Changes to a minibinder against a DUF4145 domain-containing protein

The target is a DUF4145 domain-containing protein from Burkholderiales.

Target sequence: MLIGMFVSEWATAEFYLGLVLGRLLLAPEYLSRTYTDSLGAAQLQDSIRQAVGIQKERYSGKLVADDLLDEVLALNRKIEHLRSLRNKFAHFCWMRASDEEMFGTNFSGAAPNDKRHKRSFASLKVDEIRQQHQELFRAVERLRTIVGEIPEVSEEAAIAAFKASRDGL

Starting binder: MDEEESREFKLALKDNFKLLLKIAKRARRRRRGGDDDDDDDDDEFLEKKLEELEDMIESGESVDDVFEAYIKFMLAMRELVNK

Structure prediction before any mutation:
Amino acid sequence: MLIGMFVSEWATAEFYLGLVLGRLLLAPEYLSRTYTDSLGAAQLQDSIRQAVGIQKERYSGKLVADDLLDEVLALNRKIEHLRSLRNKFAHFCWMRASDEEMFGTNFSGAAPNDKRHKRSFASLKVDEIRQQHQELFRAVERLRTIVGEIPEVSEEAAIAAFKASRDGL
Amino acid sequence: MDEEESREFKLALKDNFKLLLKIAKRARRRRRGGDDDDDDDDDEFLEKKLEELEDMIESGESVDDVFEAYIKFMLAMRELVNK
Repeated sequence: MLIGMFVSEWATAEFYLGLVLGRLLLAPEYLSRTYTDSLGAAQLQDSIRQAVGIQKERYSGKLVADDLLDEVLALNRKIEHLRSLRNKFAHFCWMRASDEEMFGTNFSGAAPNDKRHKRSFASLKVDEIRQQHQELFRAVERLRTIVGEIPEVSEEAAIAAFKASRDGL
Repeated sequence: MDEEESREFKLALKDNFKLLLKIAKRARRRRRGGDDDDDDDDDEFLEKKLEELEDMIESGESVDDVFEAYIKFMLAMRELVNK
């Protein structure tokens, strides 16, 4: 249950990171979702760093305040640090060792004798898993709020640009 | 918006488009399973849109006109990603 909750919350984190990226790129949500939905987590997080860099370099805090951009980077980094744990939850076989501990192992039957399929082990306390899920949940709640604080490209402006494009062709 | 701010905004749109172009190329590769040899004409089309945006900025087009082109080019890029 807790591992499934973490993995589910991770998907929500990727969704809101995608919305943040689209807003930083001044892209209406309906356009930006096409691009961000296809990114893996590492590419999404790298793209967010680049988009924040553009905001800082070109706008110097005039469009999105520097303290908000710094918070985006901090949340992005926090979620990035949790990615290795998410990968263990998604790819290890987990079993209950006790009421208080989970034991996991990296099982691989796909490529014998490949070093990257070398067996590894992890033991996590249930309280640790709960704490990491709570950290992720709080980060996601803050991302949801931050999306609303980043200026939105007006749908009217985007529709006008689309109509002008169609009429000029 | 003063002249310096207008130029920085236009340059930001250009930088944003370069990032979106990189994202779009990766998105097409993932949808097609990593074979990108068929995509050279589409990549050239998108690179020409970046050049067009750069030319508008250098020729002094208004912020509104550059932004309108930016949205238009995103729509064209979206069509290629969804193809």

Every structure and binding outcome here is a computational prediction, not a measurement.

1. Predicted binding, given D15→E/L19→A/L20→R, drops sharply, with no reliable placement on the target. In the starting design, binder D15 forms a salt bridge with target R58, L19 rests against target Q50 and A51, and L20 against target L25 and Y35. Shrinking one leucine and charging the other probably undermines the nonpolar face of helix 1. The starting design remains the best design so far.

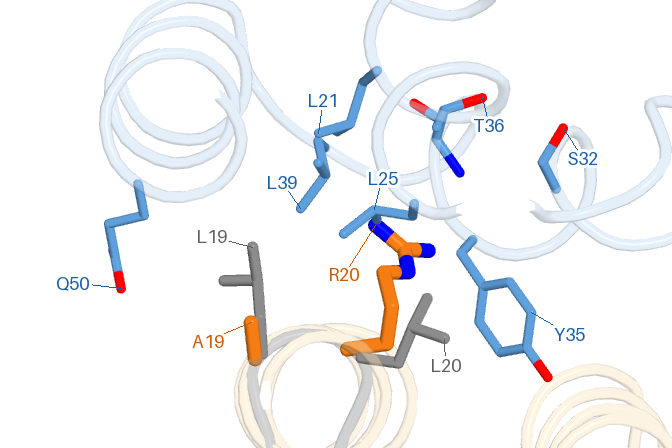
L20→R and L19→A are laid onto the earlier pose near target L25, Y35 and Q50, with old side chains gray, new ones orange and target residues blue. These views use one predicted model apiece and draw its polar contacts as dashes; the description keeps to bonds found in a majority of the models.

2. When L19→Q/Y70→K/M74→I is applied, contact with the target should weaken greatly, and no dependable complex emerges. Originally, Y70 on binder helix 3 hydrogen-bonds to the backbone of target L25, while binder M74 lies against target A27 and L31. Lysine brings charge to this largely nonpolar patch, and glutamine makes position 19 polar. Any of the changes could be responsible, and none is kept.

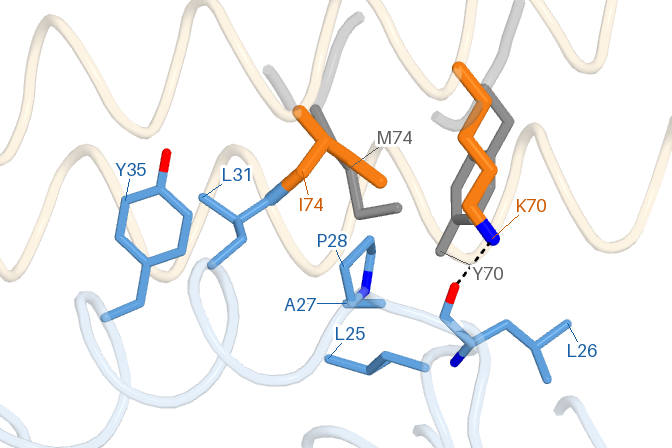
M74→I and Y70→K are shown with target L25, A27, L31 and Y35.

3. Taken together, L11→M/L19→N appears to strongly disfavor predicted binding, leaving the binder's position uncertain. Methionine resembles the leucine it replaces beside target R58, whereas asparagine puts a short polar group where leucine meets target Q50 and A51. Position 19 is therefore the likelier cause, though it is not isolated. Both leucines stay.

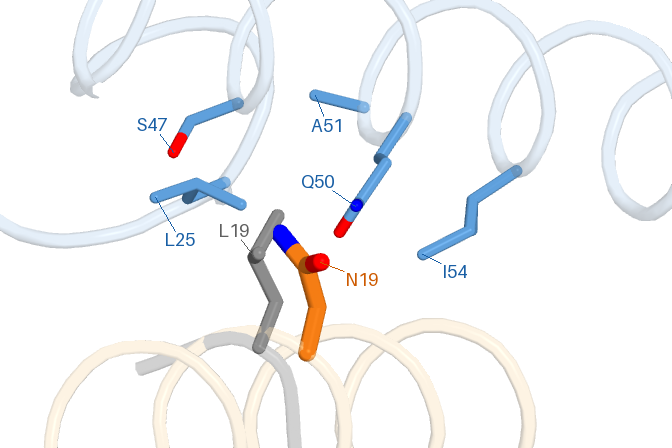
L19→N is shown with target L25, Q50, A51 and I54.

4. Modelled binding with A12→I/L19→M/L75→A stays about level. Binder I12 adds target I54 to alanine's contacts with R58 and Y59. Binder M19 keeps target Q50 but loses A51, and A75 keeps target F162 but loses L31. Gains and losses may cancel, and position 19 seems to accept another long nonpolar side chain. These changes are not carried forward.

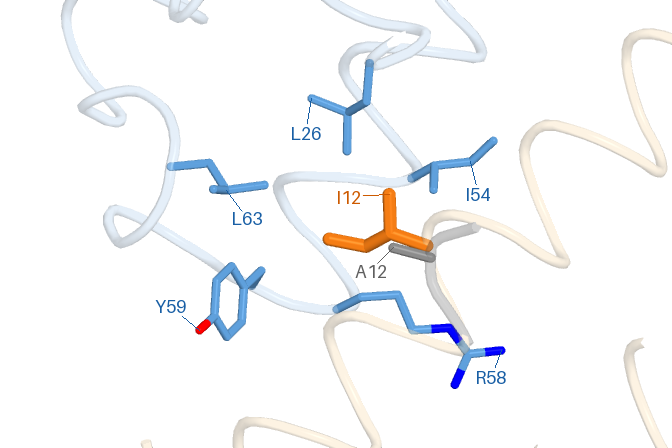
A12→I is shown with target I54, R58 and Y59.

5. With R30→H/R31→K applied, contact with the target should persist essentially unchanged. Binder R30 hydrogen-bonds to the backbone of target S38, and binder R31 only grazes target T34. Neither replacement holds a lasting contact, which suggests that this end of helix 1 contributes little. The starting design stands.

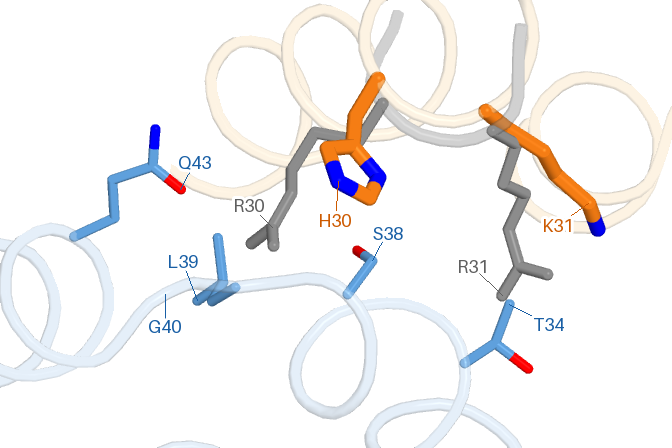
R30→H and R31→K are shown with target T34, S38 and Q43.

6. As a set, L11→D/L20→Y/R78→I appears to disfavor binding in the model, and the binder shifts position. Binder D11 only brushes target R58, while Y20 retains target L25 and Y35. Binder I78 lies against target L31, T34 and Y35 but lacks arginine's backbone hydrogen bond to Y35. Binder E5 also loses its salt bridge with target K62. The shift makes a single cause hard to assign, and the set is discarded.

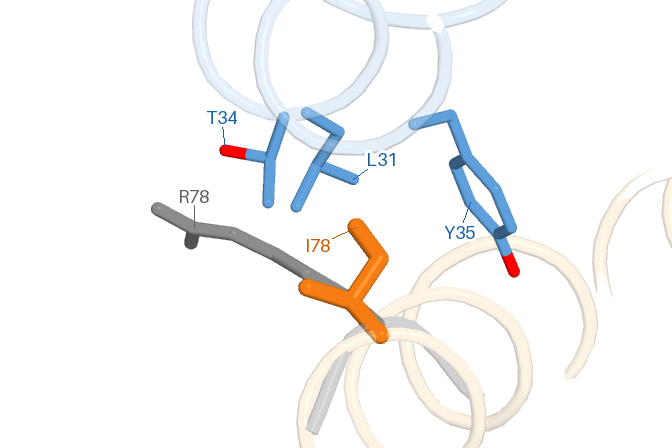
R78→I is shown with target L31, T34 and Y35, the old binder laid onto the new pose.

7. Predicted binding, given N16→E/L19→A, falls steeply, and no trustworthy arrangement is found. Binder N16 sits against target L25 and hydrogen-bonds to its backbone. Glutamate cannot donate a hydrogen bond as the amide can, and it places a charge beside a leucine. Alanine again strips bulk from position 19, so either change could explain the result. Neither is kept.

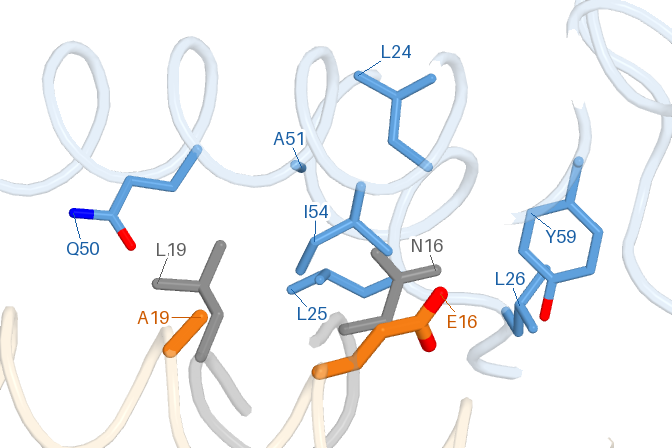
N16→E and L19→A are shown with target L25, Q50, A51 and I54.

8. When E8→D/R30→H is applied, contact with the target should remain about the same. Binder E8 lies along target R58 and forms a salt bridge with it, while the shorter aspartate only skims target R58 and Y59. Binder H30 again gives up the hydrogen bond to target S38. Neither polar interaction seems essential, and the starting design is retained.

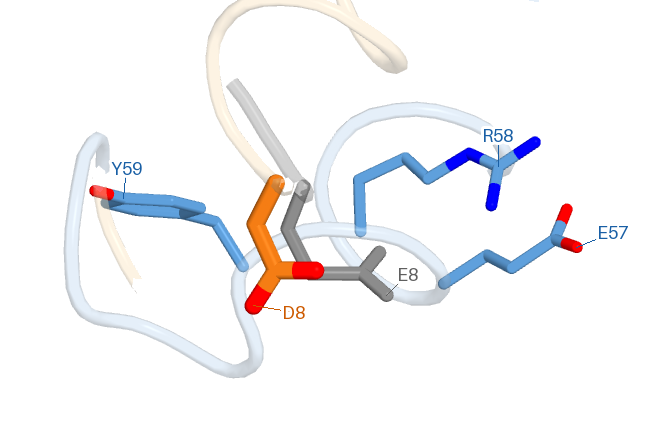
E8→D is shown with target E57, R58 and Y59.

9. In combination, E8→T/A24→D/R30→G appears to disfavor predicted binding. Binder T8 still meets target R58, without the salt bridge, and G30 makes no lasting contact. Binder D24 loses alanine's contact with target Y35. Since design 8 tolerates losing the polar bonds at positions 8 and 30, a charge beside the tyrosine ring is a plausible cause, although glycine may also loosen the helix. The changes are dropped.

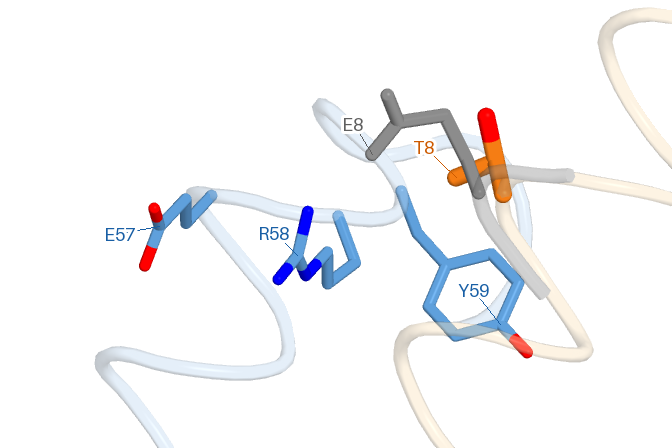
E8→T is shown with target E57, R58 and Y59.

10. Computed binding with D15→S/K22→E/R78→K drops. Binder S15 keeps target I54 and ends the close approach to like-charged target E57, but forfeits the salt bridge with R58. Binder E22 loses lysine's faint contact with target Q50, while K78 preserves arginine's contacts with target T34 and Y35. The missing salt bridge may matter most, especially as binder E8 also stops lying along R58. Nothing is carried forward.

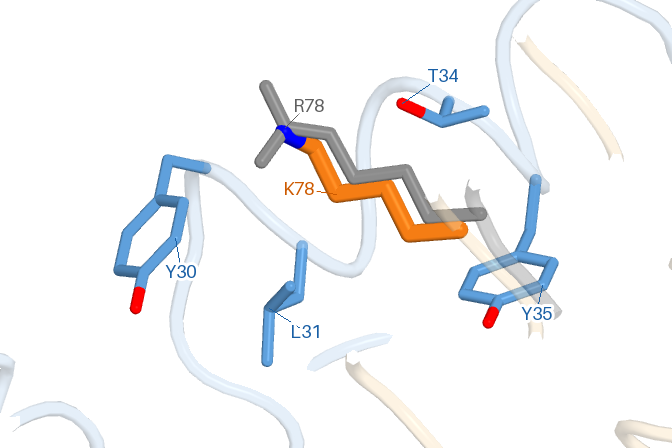
R78→K is shown with target Y30, L31, T34 and Y35.

11. With Y70→E/R78→K applied, contact with the target should weaken. Binder E70 loses tyrosine's hydrogen bond to the backbone of target L25 and finds no other partner. Binder K78 keeps target T34 and Y35 and adds L31. The contacts point to the lost tyrosine, but lysine at 78 also appears in the weaker design 10 and cannot be cleared. The starting design stays.

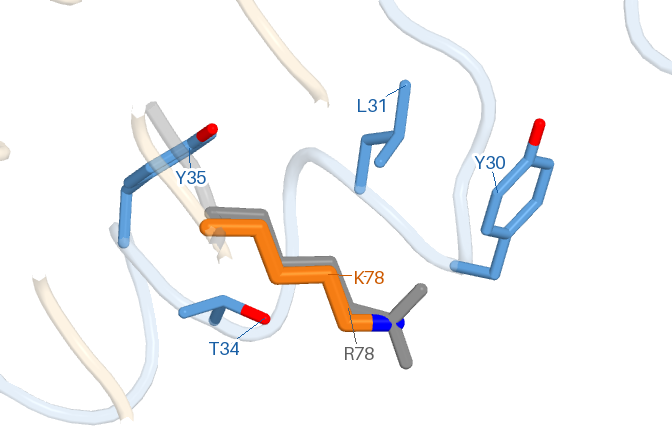
R78→K is shown with target Y30, L31, T34 and Y35.

12. Taken as a group, L11→Y/R31→M/M77→A appears to disfavor modelled binding. Binder Y11 still meets target R58, M31 grazes target S38 instead of T34, and A77 still touches target Y35. Alanine presumably covers less of that ring than methionine. Binder E8 loses its salt bridge, but design 8 tolerates that, so the contacts give no clear explanation. The group is set aside.

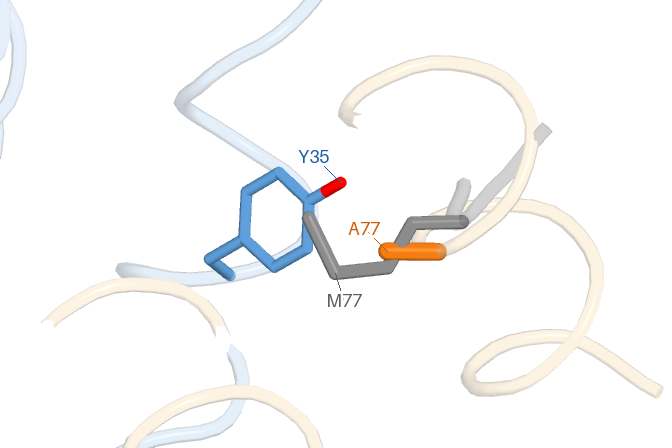
M77→A is shown with target Y35.

13. Predicted binding, given A27→I/M74→L/L75→F, rises. Binder A27 only grazes target S38, whereas isoleucine settles against both S38 and Y35. Binder L74 preserves methionine's contacts with target A27 and L31 and its backbone hydrogen bond to Y35. Binder F75 adds target Y30 to L31 and F162. Larger nonpolar side chains probably fill this aromatic region better, though no change is tested alone. All three are kept, making this the best design so far.

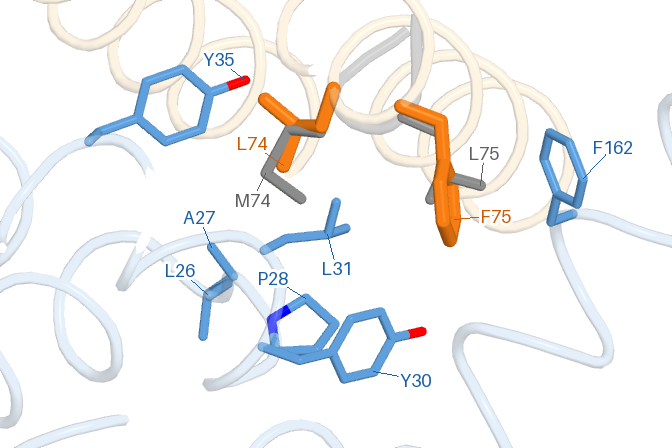
M74→L and L75→F are shown with target A27, Y30, L31, Y35 and F162.

14. When L11→F/N16→V is applied to design 13, contact with the target should weaken. Binder F11 meets target R58 as leucine does. Binder V16 touches target L25, L26 and I54 but cannot make asparagine's hydrogen bond to the L25 backbone, and the extra nonpolar contact may not repay that loss. Binder E5 also loses its salt bridge with target K62. Design 13 remains the best design so far.

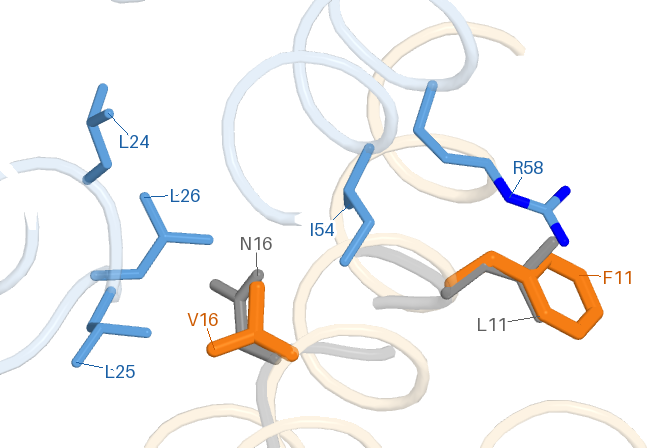
N16→V and L11→F are shown with target L25, L26, I54 and R58.

15. Added together to design 13, E8→Q/A12→G appears to favor predicted binding. Binder Q8 still lies along target R58, with a hydrogen bond replacing the salt bridge. Binder G12 only brushes target I54, R58 and Y59, where alanine rests against the latter two. Glycine may let helix 1 settle differently against Y59, but isoleucine is tolerated here in design 4, so simple crowding is a doubtful explanation. Both changes are kept.

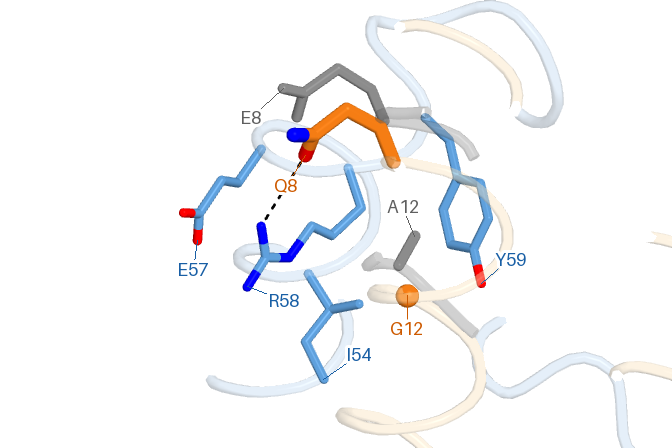
E8→Q and A12→G are shown with target I54, R58 and Y59.

Design 15 is the best overall. It carries E8→Q/A12→G/A27→I/M74→L/L75→F, has a confidently modelled interface, and is predicted to bind far better than the starting design.

Final binder: MDEEESRQFKLGLKDNFKLLLKIAKRIRRRRRGGDDDDDDDDDEFLEKKLEELEDMIESGESVDDVFEAYIKFLFAMRELVNK

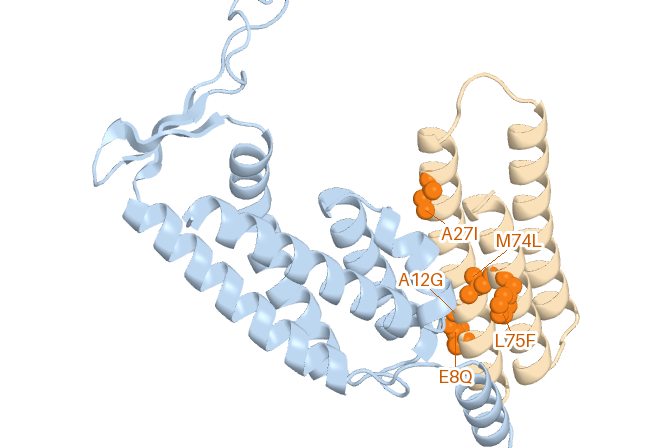
The whole final complex is shown with the target pale blue, the binder pale orange and the side chains that differ from the start as orange spheres.

The predictions favor a largely nonpolar face across binder helices 1 and 3. Binder positions 20, 23, 24, 27, 77 and 81 surround target Y35 with aliphatic side chains, with a small one at 24 and isoleucine at 27. Leucine at binder 74 and phenylalanine at 75 cover target A27, Y30 and L31. Binder 19 appears to need a long nonpolar side chain against target L25, Q50 and A51: methionine is tolerated, but every design with alanine, asparagine or glutamine there loses a reliable fit.

The favored polar contacts are binder N16 and Y70 bonding to the backbone of target L25, and binder D15 pairing with target R58. Glutamine at binder 8 with glycine at 12 also suits the R58 region. Binder L11 and R78 are best left in place, since every design replacing either is predicted to be weaker, while positions 30 and 31 seem more forgiving.

The predictions argue against charge at binder 20, 24 or 70, against shrinking 19 or 77, and against trading the hydrogen bond at 16 for nonpolar contact. Because the changes always come in groups, each single-position preference remains an inference.